Q: The target is an N-acetyltransferase domain-containing protein from Aquaspirillaceae, and the binder is a 63-residue minibinder. Here are the two starting sequences.
Target: MPNSSLLIREARLDDAHDAAEVVKLVDSYASDIIGGGKSLTPDVRERLIPALIAHPSKLIFLAFQGEEAVGLALCFIGFSSFQARPLINIHDLAVLPSHRGQGIGHRLIDAVAVRGREMGCCKMTLEVRPDNEPGLALYKKAGFNRSMLGNYPYWMMDKSL
Starting binder: EKVRFSRKALAKLPDIILLERDGKYYLAFYDGKEYRSVEAEEVDDDDDLDEDDLREAIAEALR

Modelled complex:
Amino acid sequence: MPNSSLLIREARLDDAHDAAEVVKLVDSYASDIIGGGKSLTPDVRERLIPALIAHPSKLIFLAFQGEEAVGLALCFIGFSSFQARPLINIHDLAVLPSHRGQGIGHRLIDAVAVRGREMGCCKMTLEVRPDNEPGLALYKKAGFNRSMLGNYPYWMMDKSL
Amino acid sequence: EKVRFSRKALAKLPDIILLERDGKYYLAFYDGKEYRSVEAEEVDDDDDLDEDDLREAIAEALR
């Protein structure tokens, strides 16, 4: 029988099971075509958890059905200089393919929002490919809007170092 | 006081999120204006609590 009851909690990165579940879900996202279509390299798989432990501004939720994590929200805490308040960027929002369409992504977003309010955050942000129709539908339903300054949308830009 | 819940009753309330933090359970939801939460305690599925009882207990804890 499918069990729609989920437990959502922060990942304990010093716990071997939680650490393995985080790697699994990040890798599942990376392997998905929306995430780039390539699994994590062995080097990255080995470095991910130690690097996250050392990172000062992470917030990581796992969604459990029983002992298995079936969803992940990997977030980083940023700052809005205009509001002088923290913000939460959802960097990866992943649900195992076998568990999609059950509202798990929305529940993870809500868990992040509850924690964000407790921390005094002014907003949540994320980046989504415009061809990710299921993701866009979820985020719109969850109350996200395109990021704007006045009538001008922002562009996300990068430079290799 | 903690709201008592069973996994069976909670499974029938898709708008309610079960959270764990620092060894404590919380039932959280968006009420249309803000996020609300109440501290909660898990009980066995065999208890008489159904989803209507659970929803009423949450409402009572927020009054």
What kind of protein is this, and where is the site?

A: Enzymes of this family move an acetyl group from acetyl-CoA onto another molecule. The site has two parts. One is the target's N-terminal stretch, M1 to R12, a loop running into a strand. The other is a helix from R107 to E118, which carries both basic and acidic side chains, with F61 on a strand nearby. The model finds no dependable placement for the starting binder. All structures and binding effects discussed here are calculated, not measured.

Q: The first step is L18->A, on the binder's strand 2. What does it do?

A: It is predicted to be deleterious, so L18 stays. Neither version has a trustworthy pose, so contacts can't explain the result. One inference is that alanine, being smaller, offers less greasy surface.

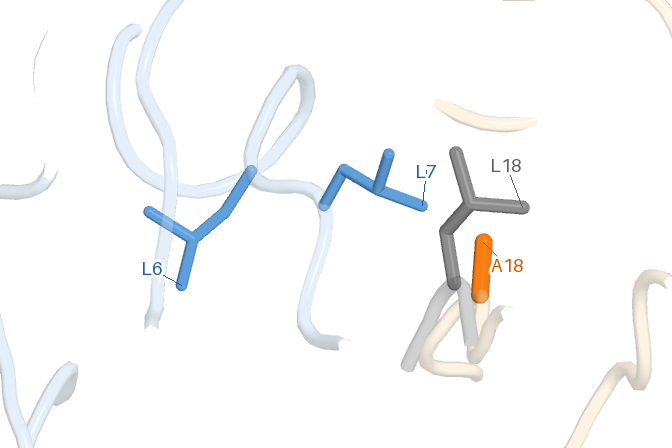
L18->A with the target's L6 and L7; the old side chain is gray, the new one orange and the target's residues blue. Only one of the repeated predictions is pictured each time, with dashes for its possible hydrogen bonds; only those that persist from model to model count as bonds in the text.

Q: And L18->Y, at the same position?

A: This one is more likely to bind, by the model, and Y18 joins the running best. A pose now appears: Y18 lies against the target's S5 and L7, and its backbone pairs with the backbone of I8. The aromatic ring probably helps by covering more of the target than leucine or alanine can.

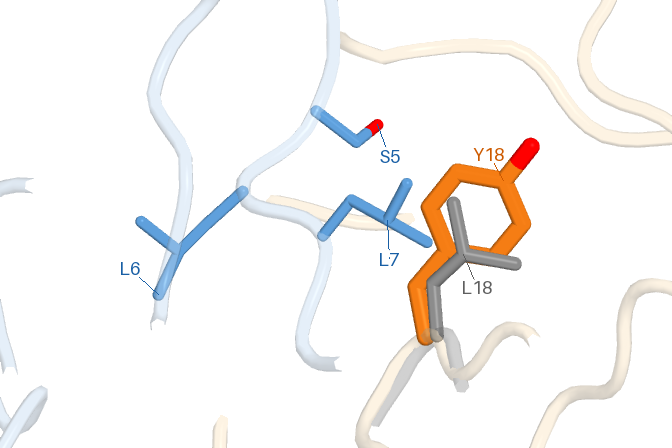
L18->Y beside the target's S5, L6 and L7.

Q: Next is Y30->F, on strand 3, which removes only a hydroxyl.

A: It is predicted to be neutral, and Y30 is kept. Y30 only grazes the target's R117, and F30 has no lasting contact at all. With so little at stake, the hydroxyl seems to matter little here.

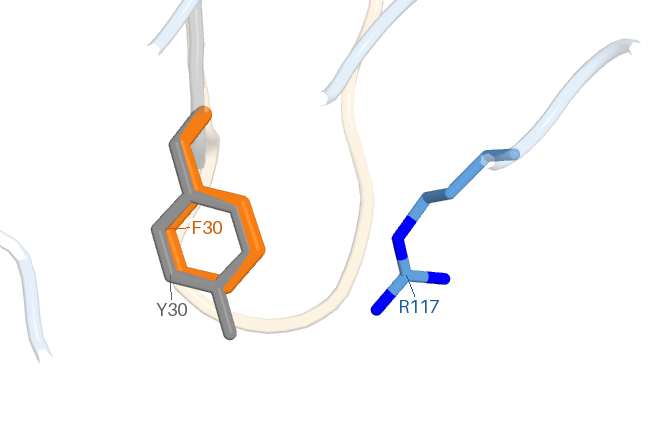
Y30->F near the target's R117.

Q: The next step joins two replacements, E20->L/Y30->E. How does the pair fare?

A: It is far less likely to bind, by the model, and neither replacement is kept. In the running best, E20 on strand 2 contacts L7 and R9, forms a salt bridge with the target's R12, and pairs with I8 through its backbone. With both changes, the confident pose is gone. Leucine has no charge to offer R12, a likely part of the loss, but Y30->E came along with it, so the blame can't be divided.

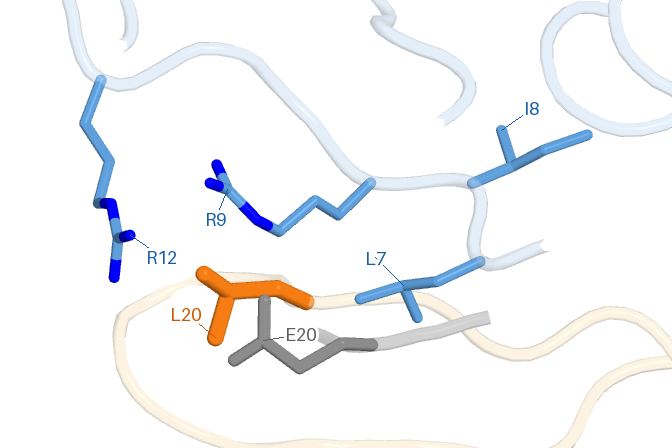
E20->L with the target's L7, I8, R9 and R12.

Q: What about Y25->W, on strand 3?

A: The model rates it strongly deleterious, and Y25 stays. Y25 rests on the target's L7, whereas the W25 version has no reliable pose. Both residues are aromatic, so the bulkier tryptophan may simply not fit.

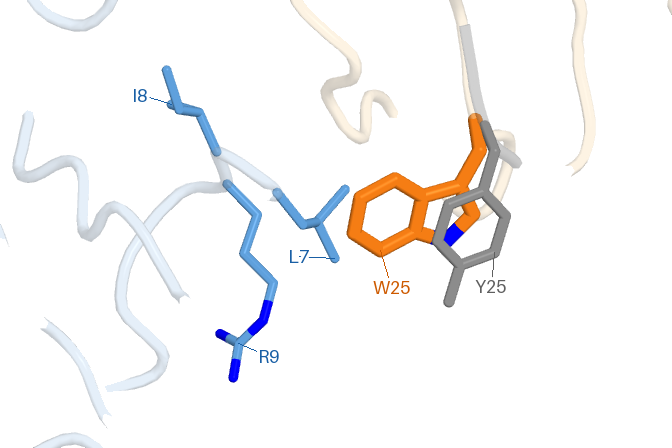
Y25->W, laid onto the earlier design's pose, with the target's L7, I8 and R9.

Q: L13->H changes a greasy loop residue into a polar one. What happens?

A: Very little: it is predicted to be neutral, and L13 remains. Leucine and histidine alike make only glancing contact with the target's R107, which suggests that this position has little influence on the interface.

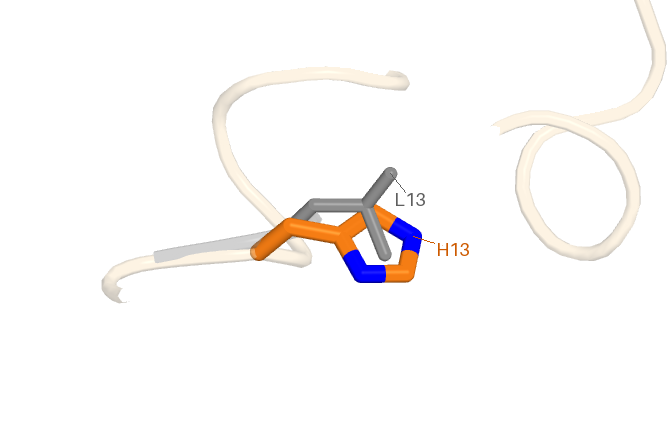
L13->H in the binder's loop, where no target residue is close enough to be drawn.

Q: Then E42->L, on strand 4?

A: It is less likely to bind, by the model, so E42 stays. E42 touches the target's S4 and S5, with side-chain hydrogen bonds to S5 and to its backbone. L42 leaves no confident pose. Leucine's side chain can't form hydrogen bonds, which probably suits this serine-rich stretch poorly.

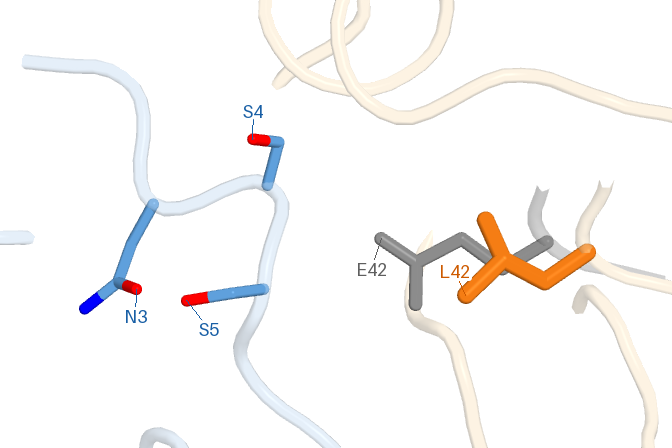
E42->L beside the target's N3, S4 and S5.

Q: Y35->N, also on strand 4, trades a large ring for a small amide.

A: It is predicted to be beneficial, and N35 enters the running best. Y35 covers D110, A113, V114 and R117 on the target's helix, with a hydrogen bond to D110. N35 touches only V114 and R117, but its side chain hydrogen-bonds to R117 and to the backbone of V114. A compact polar group may suit this spot better than a broad ring.

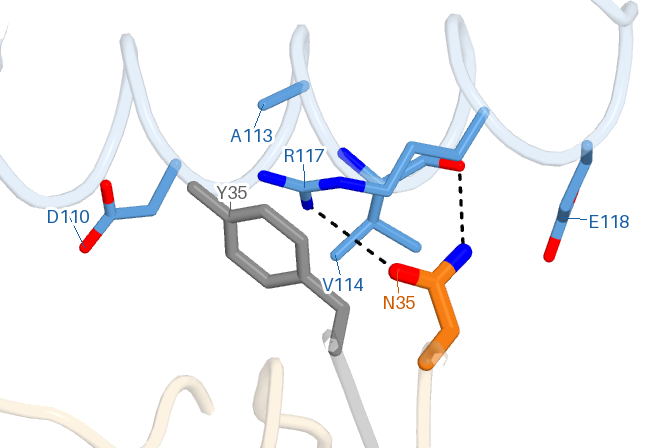
Y35->N on the target's helix, with D110, A113, V114, R117 and E118.

Q: With N35 in place, the next step is a pair on strand 3, Y25->I/Y30->W.

A: The pair is predicted to be strongly deleterious, and both tyrosines stay. In the running best, Y25 lies on the target's L7 and Y30 on R117; with both replaced, no pose can be trusted. Isoleucine lacks the aromatic ring that Y25 offers L7, which may contribute, but this step can't separate the two changes.

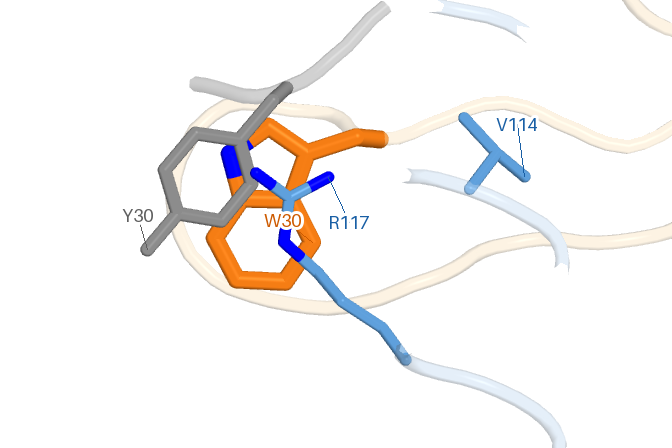
Y30->W near the target's V114 and R117.

Q: Another pair follows: P14->Q/E42->T, one in a loop and one on strand 4.

A: Together they are predicted to be neutral, and neither is carried forward. P14 grazes R107 and D110, while Q14 gains a hydrogen bond to the target's K141. At the other site, T42 gives up E42's hydrogen bonds and only brushes S5. A gain at one position may offset a loss at the other, though the pair can't show that.

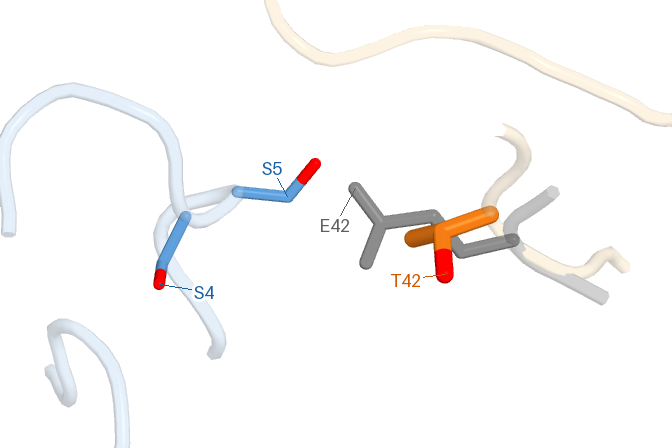
E42->T with the target's S4 and S5.

Q: And E42->S, alone?

A: It is more likely to bind, by the model, so S42 is kept. S42 holds a hydrogen bond to S5 but drops E42's other contacts. Elsewhere, the binder's F5 now rests on S5, and the backbone of A11 hydrogen-bonds to R107. Serine's small polar side chain suits a hydrogen bond, but the direct contacts at position 42 don't explain why it outranks glutamate.

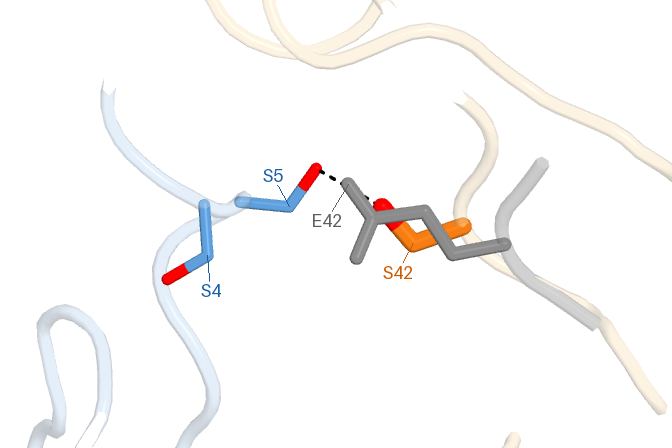
E42->S with the target's S4 and S5.

Q: Next come R7->T, on helix 1, and I17->L, on strand 2, made together.

A: The pair is predicted to be beneficial, and T7 and L17 both join the running best. R7 touches N3, S4 and S5 and hydrogen-bonds to the backbone of N3. T7 touches P2, S4 and S5 and hydrogen-bonds to S5 and its backbone. L17 keeps the contacts of I17 with R107, D110 and A111. K8 gains contact with M1, while the new contacts of F5 and A11 disappear. Threonine's short polar side chain seems at home beside the serines, but the credit belongs to the pair.

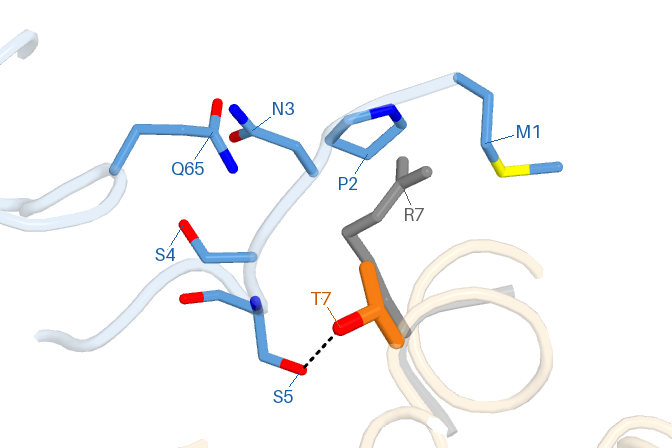
R7->T around the target's M1, P2, N3, S4, S5 and Q65.

Q: What if position 35 goes back, N35->Y, in this newer background?

A: That is predicted to be strongly deleterious, and N35 stays. The hydrogen bonds to R117 and to the backbone of V114 go, along with any confident pose. As in the earlier comparison, asparagine is favored over tyrosine, perhaps because the ring is too bulky here.

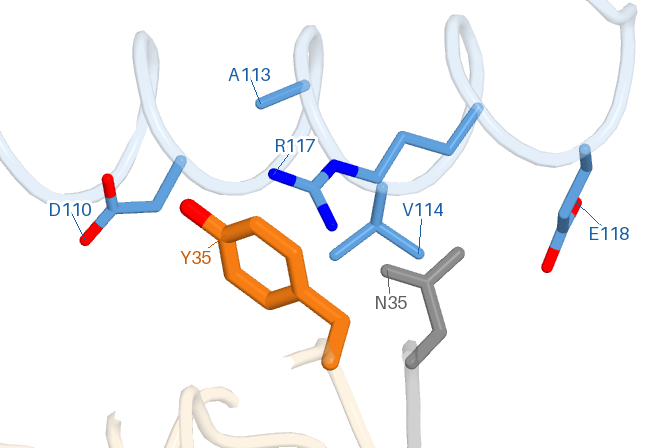
N35->Y with the target's D110, A113, V114, R117 and E118.

Q: Now L17->E, on strand 2.

A: The design becomes far less likely to bind, by the model, so L17 stays. L17 lies against R107, D110 and A111, and E17 leaves no dependable pose. A negative charge near D110 is probably unwelcome.

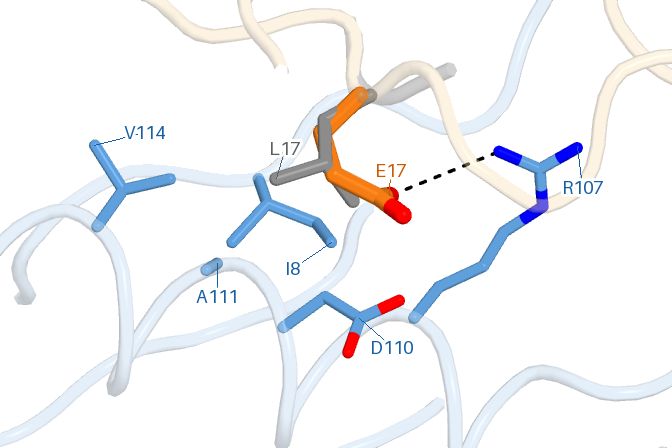
L17->E with the target's I8, R107, D110, A111 and V114.

Q: And L17->Y, which keeps an uncharged side chain but makes it larger?

A: It too is predicted to be strongly deleterious, and L17 is retained. The confident placement against R107, D110 and A111 vanishes again. Here size is the likelier problem, as tyrosine is much bulkier than leucine.

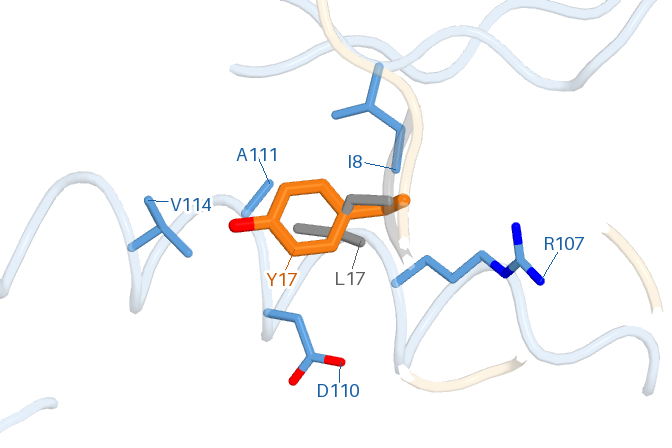
L17->Y with the target's I8, R107, D110, A111 and V114.

Q: Two places along the same strand, what does L19->M do?

A: It is more likely to bind, by the model, and M19 joins the running best. L19 touches only I8, whereas M19 reaches I8, F61 and A111. Methionine's long, flexible, greasy side chain probably lets it meet more of this nonpolar patch.

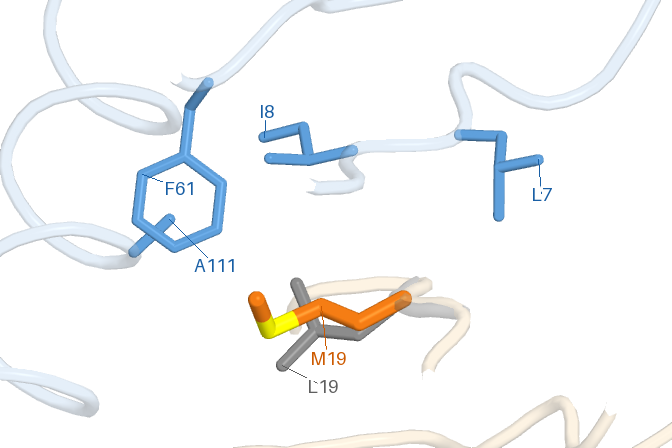
L19->M among the target's L7, I8, F61 and A111.

Q: And K12->Y, on helix 1?

A: It is predicted to be deleterious, so K12 stays. Neither residue has a lasting contact with the target, so the interface offers no explanation.

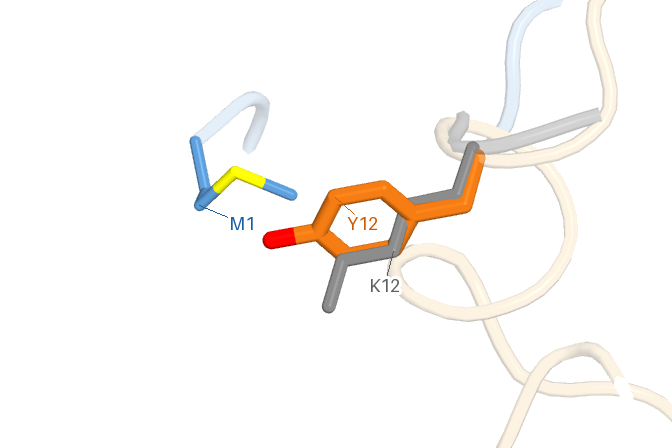
K12->Y near the target's M1.

Q: Which design is the overall best after all these steps?

A: It is the one carrying L18->Y, Y35->N, E42->S, R7->T, I17->L and L19->M. The model ranks it far above the start and gives it a confident pose, though whether it really binds is unknown.
Final binder: EKVRFSTKALAKLPDILYMERDGKYYLAFYDGKENRSVEAESVDDDDDLDEDDLREAIAEALR

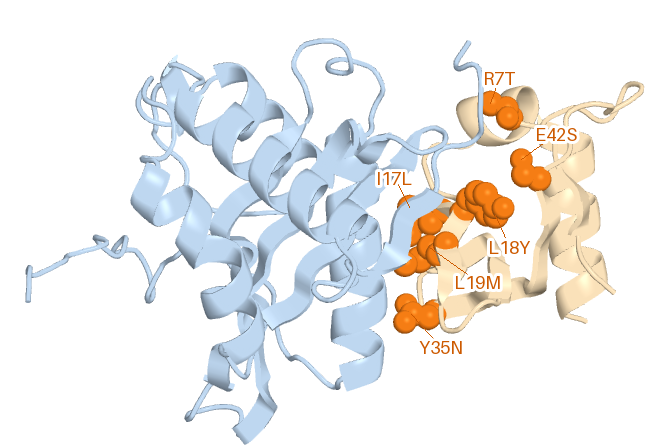
The whole final complex, with the target in pale blue, the binder in pale orange and the side chains that differ from the start as orange spheres.

Q: What, then, does this target want from a binder?

A: The predictions favor a strand laid along the target's first strand, with a helix and further strands reaching its N-terminal loop and the R107 to E118 helix. Strand 2 carries most of the interface. Position 18 favors tyrosine over leucine or alanine, against S5 and L7. Position 17 needs a mid-sized greasy side chain; glutamate and tyrosine both fare very badly. Position 19 favors methionine, near I8, F61 and A111. E20 is worth keeping for its salt bridge with R12, though its only test came with a second change. R21, never varied, forms a salt bridge with E118 but also sits close to the like-charged R115.

On strand 3, keep Y25 over L7, since tryptophan alone is strongly disfavored. Y30 tolerates losing its hydroxyl, at least in an early background; its other replacements were tested only in pairs. On strand 4, position 35 favors asparagine over tyrosine, in two backgrounds. Position 42 favors a small polar serine near S5, and leucine is best avoided. T7 makes similar polar contacts from helix 1, but its benefit can't be separated from that of L17.